The surface this nanobody covers is a patch of helix and loop on a protein tyrosine phosphatase from Lacihabitans. Two separate stretches of the target chain meet there, mixing hydrophobic side chains with polar and charged ones. The structures and binding effects that follow may look reasonable, but all are computed and none is measured.

Target sequence: MEKLLFVCSRNKRRSLTAETIYRDNTVYDVKSCGTNTGARVKITAGLIGWADKIIFMEKRHKELASKSFGDSLAKKQIYVLNIKDVYEYLDSKLVDKLKLKMADLNLII

Starting nanobody: EVQLVESGGGLVQAGGSLRLSCVASGITLRNSITAWYRQPPGNERDWVATILRRNTGYADSVKGRFTVSRDNAKNTLYLQMNSLEPEDTATYYCWDTNNKIWGQGTLVTVSS

A model of the two together, with the target as the first chain:
Amino acid sequence: MEKLLFVCSRNKRRSLTAETIYRDNTVYDVKSCGTNTGARVKITAGLIGWADKIIFMEKRHKELASKSFGDSLAKKQIYVLNIKDVYEYLDSKLVDKLKLKMADLNLII
Amino acid sequence: EVQLVESGGGLVQAGGSLRLSCVASGITLRNSITAWYRQPPGNERDWVATILRRNTGYADSVKGRFTVSRDNAKNTLYLQMNSLEPEDTATYYCWDTNNKIWGQGTLVTVSS
């Protein structure tokens, strides 16, 4: 099973929504985390090591993670979806945008 | 064929409660990402709530007042609306994300 890690700031809306919609019985194992100190689940070297692919919601999340984990990230396939922090958890518009962006990258089938 | 049929709309006074139903056929709601939207008169459809398995999400404007749920045996999606306000007046639609299908809508009017 391919392992996907979704990353945003707080892991309460965007990345948690992604984890929730892709969790069930797919080709993938999925987890999510955040870059901020107060995130629901904060990004760690262990989560990065677990993942085959790391999917950031914005470029700034990738930049923040690289400050602490640059070496670990250099070995991973990295994607940036460019989804702004304007959606509530499980907002149907966020779900649609996630599905569209992931399909465009051939990440989820 | 996939079909969603809403019901339960009507006229209710502010502060009141109403429960909407959305009966699905041709799909199994247990496995779907389904949502409620509403369209106020003269406005665009706005997202209200989503349910996926046991996970739910709500628009800020309805949190604490509305509850989305599903009865798998009846293949029916529900929206329990409490503490209704005049700004909740809208046509309410159910939406299935997987099949991209809308219901026909049910009108809710909240009077002062």
């Amino acid at each position: 099973m391919e392992k996907l890690l979704f990353v945003c700031s707080r892991n309460k809306r965007r990345s948690l929504t992604a984890e929730t919609i892709y969790r069930d019985n797919t080709v993938y194992d999925v987890k999510s985390c955040g870059t901020n100190t107060g995130a629901r689940v904060k990004i760690t070297a262990g989560l990065i090591g677990w993942a085959d692919k790391i999917i950031f919601m914005e470029k700034r999340h990738k930049e923040l993670a690289s400050k602490s984990f640059g070496d670990s990230l250099a070995k991973k396939q990295i994607y940036v979806l460019n989804i702004k922090d304007v959606y509530e958890y499980l907002d149907s518009k966020l779900v649609d945008k996630l599905k569209l962006k992931m399909a465009d990258l051939n990440l989820i089938i | 064929e996939v079909q969603l049929v809403e019901s339960g709309g009507g006229l209710v006074q502010a502060g009141g409660s109403l429960r909407l139903s959305c009966v699905a056929s041709g799909i199994t709601l247990r496995n779907s990402i389904t949502a409620w939207y509403r369209q106020p008169p003269g406005n665009e459809r706005d997202w209200v709530a989503t349910i996926l398995r046991r996970n739910t999400g709500y628009a800020d404007s309805v949190k604490g007042r509305f509850t989305v749920s599903r009865d798998n045996a009846k293949n029916t999606l529900y929206l329990q609306m409490n503490s209704l306000e005049p700004e909740d007046t809208a046509t309410y639609y159910c939406w299935d994300t997987n099949n991209k299908i809308w219901g026909q809508g049910t009108l809710v009017t909240v009077s002062s």

Numbering runs sequentially along each chain, with no antibody scheme. Every edit is made in the nanobody, and each variant is built on and compared with the baseline, the best design up to that point.

With tyrosine in place of Arg53, in CDR2, the nanobody is predicted to bind more weakly. The arginine forms a salt bridge with the target's Asp24 and a hydrogen bond to the backbone of target Thr20. Tyrosine keeps neither and only grazes Asp24, so the lost polar pairing is the likely cost.

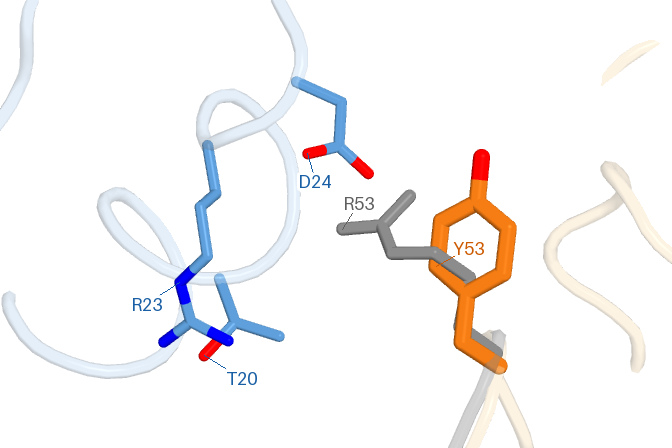
Tyrosine in place of Arg53 near target Thr20, Arg23 and Asp24, with the old side chain gray, the new one orange and the target's residues blue. Each close-up shows one of several predicted models, with close polar atoms joined by dashes; the discussion ignores those that don't recur across predictions.

Phenylalanine in place of Ile33, in CDR1, together with arginine in place of Tyr58, in CDR2, lowers predicted affinity. Ile33 rests against the target's Ile21 and Val95, whereas the ring reaches only Val95. Position 58 stays peripheral. Elsewhere, the nanobody's Trp47 loses its packing on target Ser92, and its Thr97 and Asn98 let go of target Lys99. Neither edit can be blamed individually.

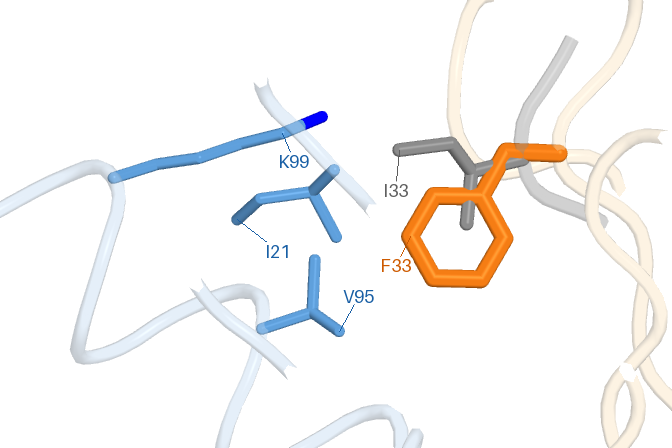
Phenylalanine in place of Ile33, with target Ile21, Val95 and Lys99.

Predicted affinity falls steeply with asparagine in place of Thr50. This CDR2 threonine hydrogen-bonds to the backbone of the target's Leu90 and packs against the same residue. The variant cannot be placed reliably on the target. Asparagine can also make hydrogen bonds, so polarity alone seems insufficient, and threonine's short, branched shape probably matters.

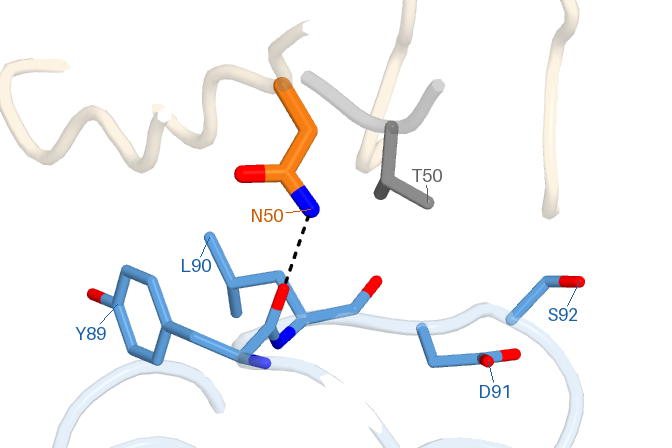
Asparagine in place of Thr50, beside target Tyr89, Leu90, Asp91 and Ser92.

A variant with glutamine in place of Leu52 and leucine in place of Gly57, both in CDR2, is predicted to bind far more weakly. Leu52 lies against the target's Thr20 and Ile21, while Gly57 skims target Tyr89 and Leu90. No dependable complex emerges. A polar group on a hydrophobic contact could be responsible, as could new bulk at the glycine.

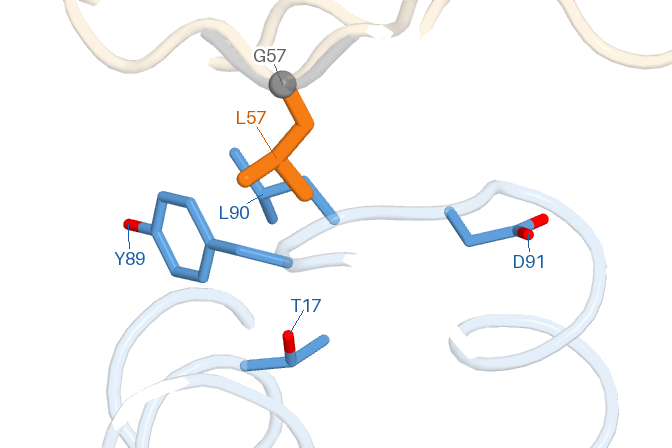
Leucine in place of Gly57, overlaid on the baseline pose near target Thr17, Tyr89, Leu90 and Asp91.

Combining arginine in place of Leu52 with leucine in place of Tyr58 also brings a large fall in predicted affinity, and the binding geometry becomes uncertain. Tyr58 has only glancing contact with the target's Glu88 and Tyr89. A charge against target Ile21 is therefore the more obvious suspect, though the pair does not isolate it.

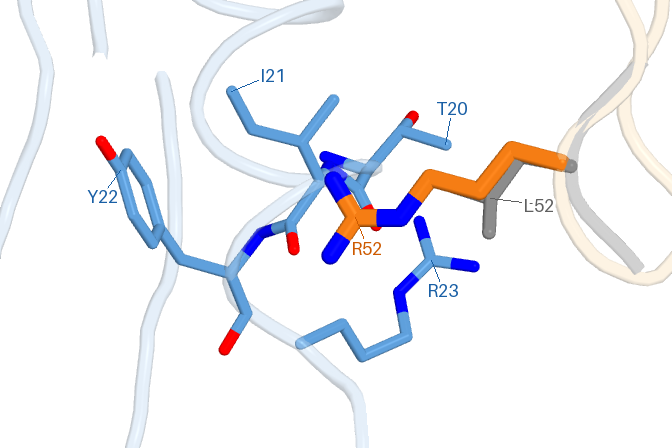
Arginine in place of Leu52, overlaid on the baseline pose with target Thr20, Ile21, Tyr22 and Arg23.

With isoleucine in place of Thr50, phenylalanine in place of Gly57 and glycine in place of Asn98, in CDR3, the design is predicted to bind much more weakly. The edits remove the groups that hydrogen-bond to the target's Leu90 backbone and Lys99, and add a ring where there was no side chain. Without a trustworthy structure, their shares cannot be separated.

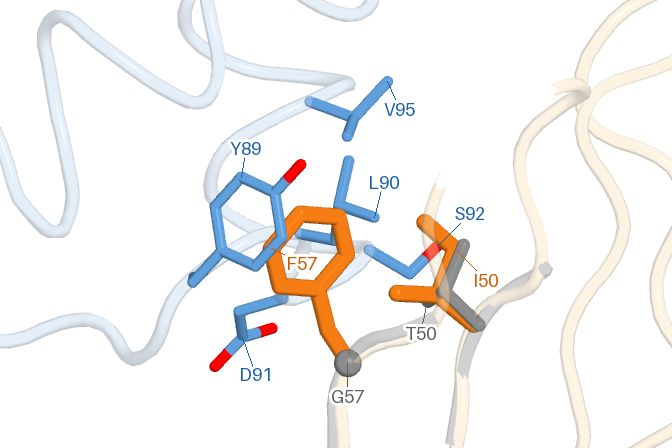
Isoleucine in place of Thr50 and phenylalanine in place of Gly57, overlaid on the baseline pose near target Leu90, Ser92 and Val95.

Leucine in place of Ile33 plus lysine in place of Thr56, in CDR2, leaves predicted affinity about level, so the baseline stays. Leucine keeps the target's Val95 but misses its Ile21, and position 56 remains marginal. The nanobody's Lys63 ends up near the like-charged target Arg13. The same Trp47, Thr97 and Asn98 contacts vanish as in the Phe33 variant, so those losses alone do not explain that earlier decline.

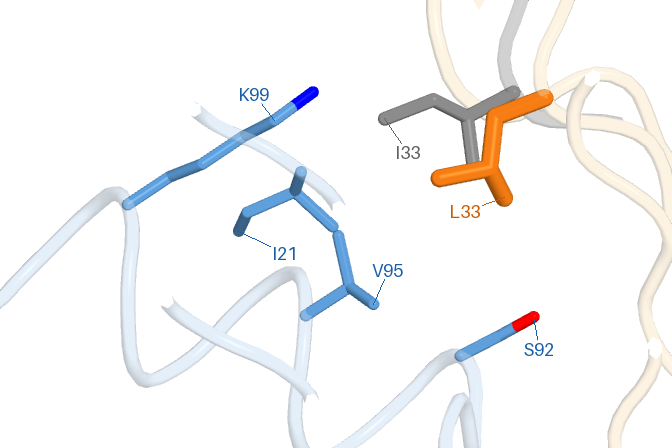
Leucine in place of Ile33, among target Ile21, Ser92, Val95 and Lys99.

Tryptophan in place of Thr50 makes predicted affinity plunge, and no convincing binding mode is found. The indole is much larger than threonine and presumably cannot fit against the target's Leu90 while preserving the backbone hydrogen bond.

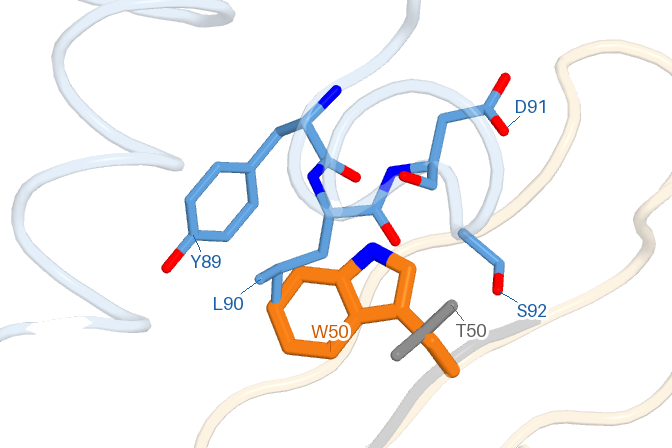
Tryptophan in place of Thr50, overlaid on the baseline pose beside target Tyr89, Leu90, Asp91 and Ser92.

A variant carrying isoleucine in place of Thr50, phenylalanine in place of Leu52 and tryptophan in place of Thr56 is predicted to bind far more weakly. Its position on the target is unresolved. Losing the hydroxyl that bonds to target Leu90 may be enough, but two new rings could also crowd CDR2.

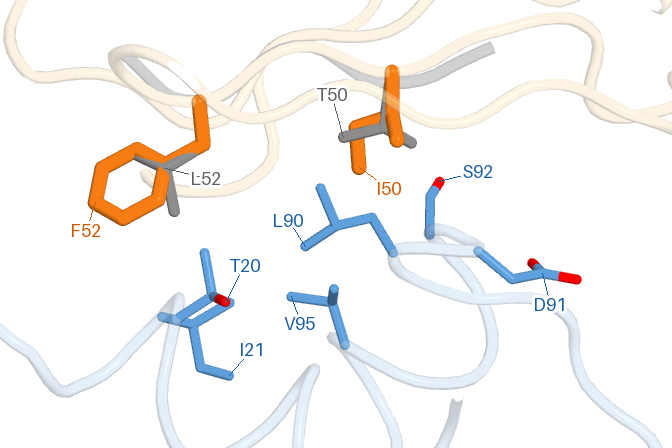
Isoleucine in place of Thr50 and phenylalanine in place of Leu52, with target Thr20, Ile21, Leu90 and Val95.

Predicted affinity falls sharply with glycine in place of Leu52, serine in place of Gly57 and phenylalanine in place of Trp95, in CDR3. Glycine leaves no side chain to cover the target's Thr20 and Ile21, while the original Trp95 only brushes target Ser92 and Asp96. Lost packing is a plausible cause, with no reliable model to confirm it.

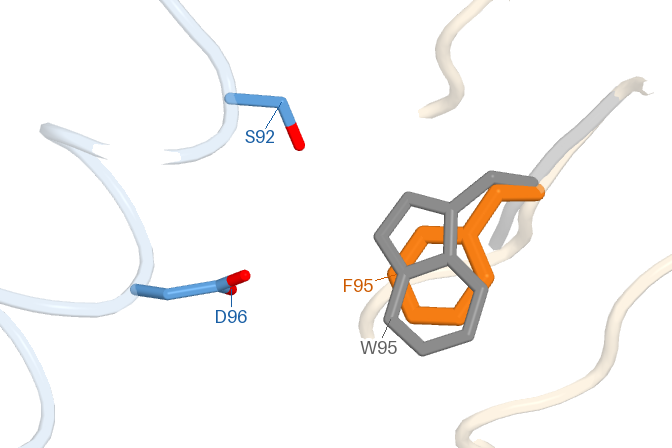
Phenylalanine in place of Trp95, overlaid on the baseline pose near target Ser92 and Asp96.

With isoleucine in place of Leu52 and tyrosine in place of Asn55, both in CDR2, the nanobody is predicted to bind more tightly. Position 52 keeps the target's Ile21 and trades target Thr20 for Leu90, linking the two stretches of the patch. Tyr55 still covers Thr20, as the asparagine did, and adds packing and a hydrogen bond with target Arg23. Either edit or both may supply the gain, and the pair enters the baseline.

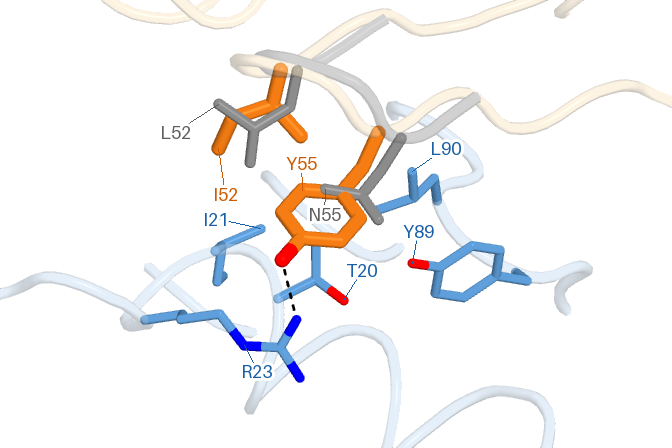
Isoleucine in place of Leu52 and tyrosine in place of Asn55, with target Thr20, Ile21, Arg23, Tyr89 and Leu90.

Serine in place of Ile52 causes a large drop in predicted affinity and leaves the complex poorly defined. Serine is probably too small and polar to span the target's Ile21 and Leu90. As a lone edit, it is the clearest evidence that this position needs hydrophobic bulk.

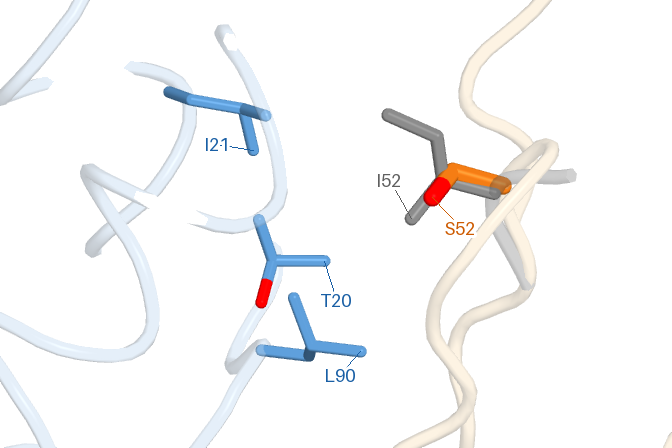
Serine in place of Ile52, overlaid on the baseline pose with target Thr20, Ile21 and Leu90.

Glutamate in place of Arg54, in CDR2, leaves predicted affinity essentially unchanged and is not adopted here. In this baseline the arginine forms a salt bridge with the target's Asp24 but also sits near the positive target Arg23. Glutamate makes no lasting contact, so an attraction and a repulsion may simply disappear together.

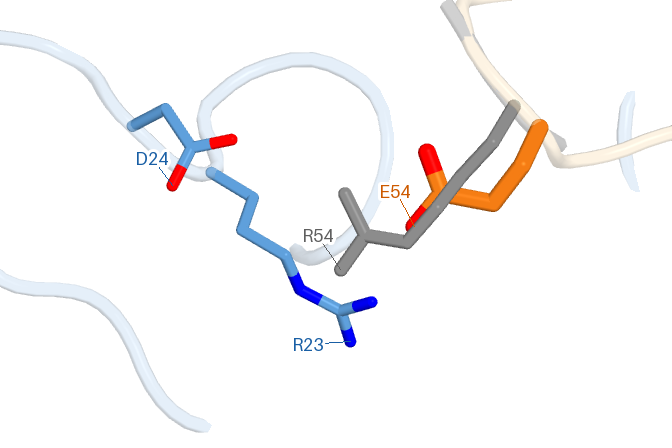
Glutamate in place of Arg54, near target Arg23 and Asp24.

With leucine in place of Thr50, the design is predicted to bind much more weakly and has no well-supported placement. Leucine offers hydrophobic surface but cannot hydrogen-bond to the backbone of target Leu90. Asparagine, tryptophan and leucine are all larger than threonine and each is costly alone, suggesting a tight site suited to a small hydroxyl-bearing side chain.

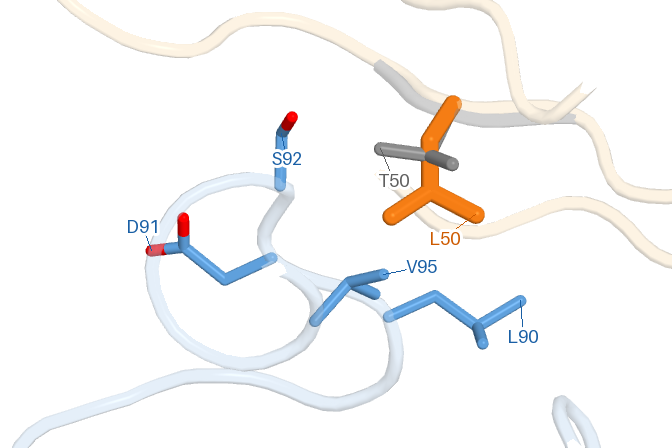
Leucine in place of Thr50, overlaid on the baseline pose beside target Leu90, Asp91, Ser92 and Val95.

Isoleucine in place of Arg53 sends predicted affinity far down. The arginine now hydrogen-bonds to the backbone of the target's Thr20 and Arg23 as well as pairing with its Asp24. Isoleucine can do none of this, and the modelled pose becomes unreliable. As with tyrosine, the missing long, positive side chain is the likely reason.

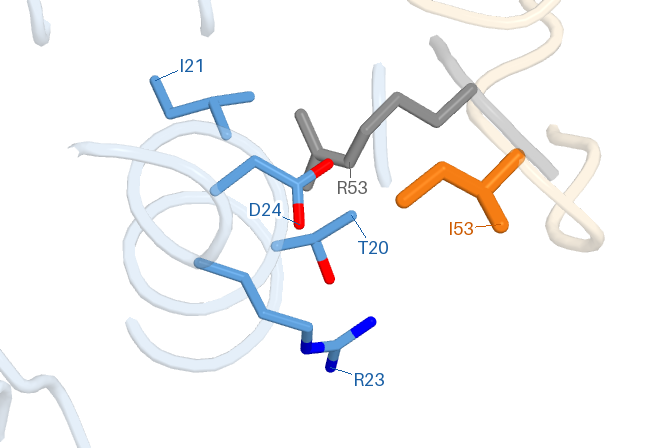
Isoleucine in place of Arg53, with target Thr20, Ile21, Arg23 and Asp24.

Put together, valine in place of Ile33, glutamine in place of Thr50 and isoleucine in place of Arg53 give a variant predicted to bind far more weakly, again without a credible complex. Ile53 is very costly alone, and glutamine disturbs the contact with target Leu90, so little can be learned about the shorter Val33.

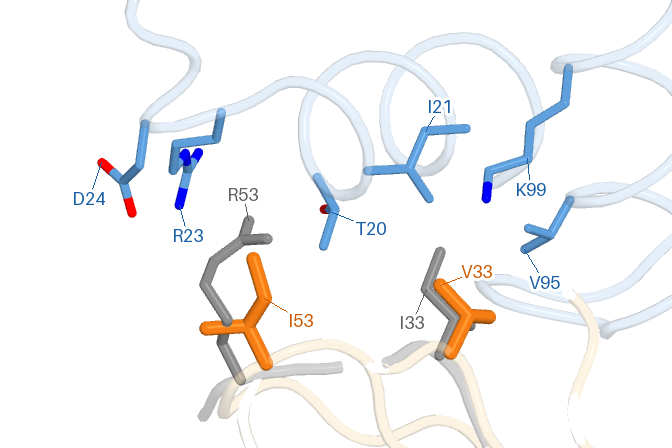
Valine in place of Ile33 and isoleucine in place of Arg53, overlaid on the baseline pose near target Thr20, Ile21, Asp24 and Val95.

Predicted affinity rises with serine in place of Thr97, in CDR3. In this baseline the threonine makes only light contact with the target helix carrying Asp96 and Lys99. Serine hydrogen-bonds to both, and its backbone also bonds to Lys99, while the nanobody's Trp95 gains a hydrogen bond to Asp96. Removing a methyl group probably lets the loop settle against the helix. Ser97 joins the baseline.

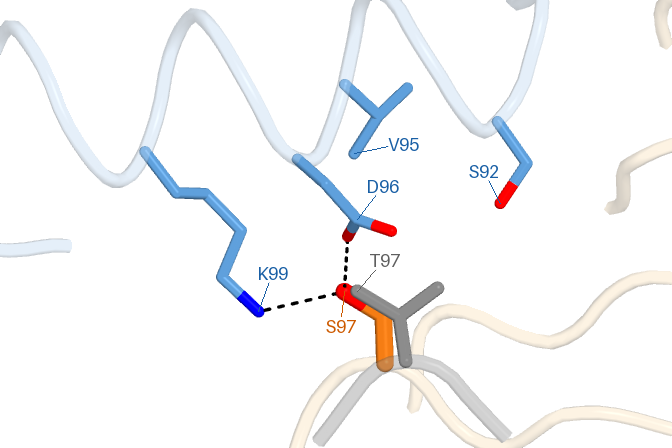
Serine in place of Thr97, facing target Ser92, Val95, Asp96 and Lys99.

A variant with serine in place of Ala35, in CDR1, glutamate in place of Arg54 and leucine in place of Lys100, in CDR3, is predicted to bind more tightly. Ser35 turns a faint contact with the target's Ser92 into a hydrogen bond. Glu54 removes a positive charge near target Arg23, and position 100 has no steady target contact before or after. Two bonds are lost, from Arg53 to the target's Arg23 backbone and from the Ser97 side chain to target Lys99. Ser35 is a plausible contributor, since Glu54 was neutral on an earlier baseline, but it is never tried alone. All three edits are kept.

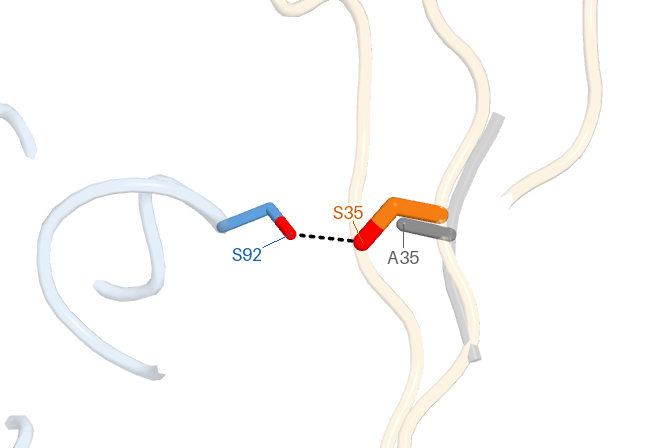
Serine in place of Ala35, next to target Ser92.

Methionine in place of Gly57 with leucine in place of Tyr58 lowers predicted affinity greatly, and the docking is left in doubt. Both original residues only skim the target's loop around Tyr89, so lost contacts hardly explain it. Glycine may provide clearance or a backbone shape that CDR2 needs, although it is only ever replaced alongside other edits.

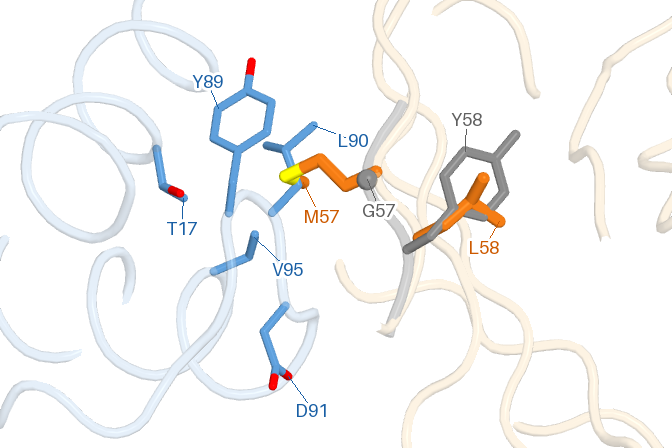
Methionine in place of Gly57 and leucine in place of Tyr58, overlaid on the baseline pose near target Thr17, Tyr89, Leu90 and Val95.

The best design overall carries Ser35, Ile52, Glu54, Tyr55, Ser97 and Leu100. Its interface is modelled with confidence, and it is predicted to bind far more tightly than the starting nanobody.

Final nanobody: EVQLVESGGGLVQAGGSLRLSCVASGITLRNSITSWYRQPPGNERDWVATIIREYTGYADSVKGRFTVSRDNAKNTLYLQMNSLEPEDTATYYCWDSNNLIWGQGTLVTVSS

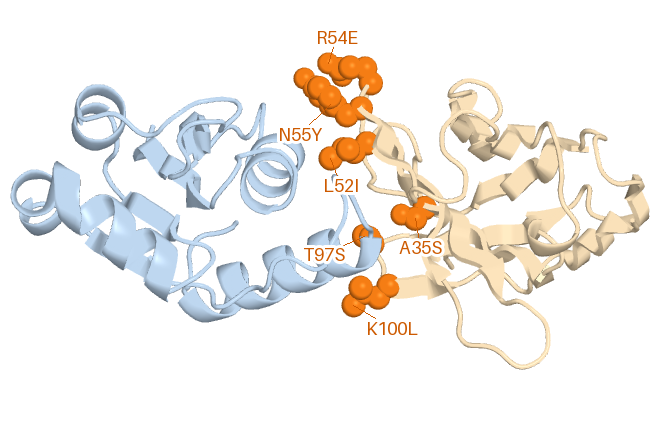
The whole final complex, with the target pale blue, the nanobody pale orange and side chains that differ from the start as orange spheres.

For this target, the predictions favor a hydrophobic center ringed by well-fitted polar contacts. The nanobody's Ile33 and Ile52 cover target Ile21, Val95 and Leu90, and Thr50 bonds to the Leu90 backbone. At one edge, the binder's Arg53 pairs with target Asp24, and Tyr55 lies on target Thr20 and Arg23. At the other, small hydroxyl side chains suit positions 35 and 97, facing target Ser92 and Asp96, supported by the binder's Trp95 and by its Asn98 bonding to target Lys99. Framework Tyr37 and Trp47 hold the target around Ser92 but are never varied.

The predictions argue against larger residues at binder position 50, small polar ones at 52 and loss of the positive charge at 53. More tentatively, they favor keeping Gly57, while position 54 appears to tolerate even a reversal of charge.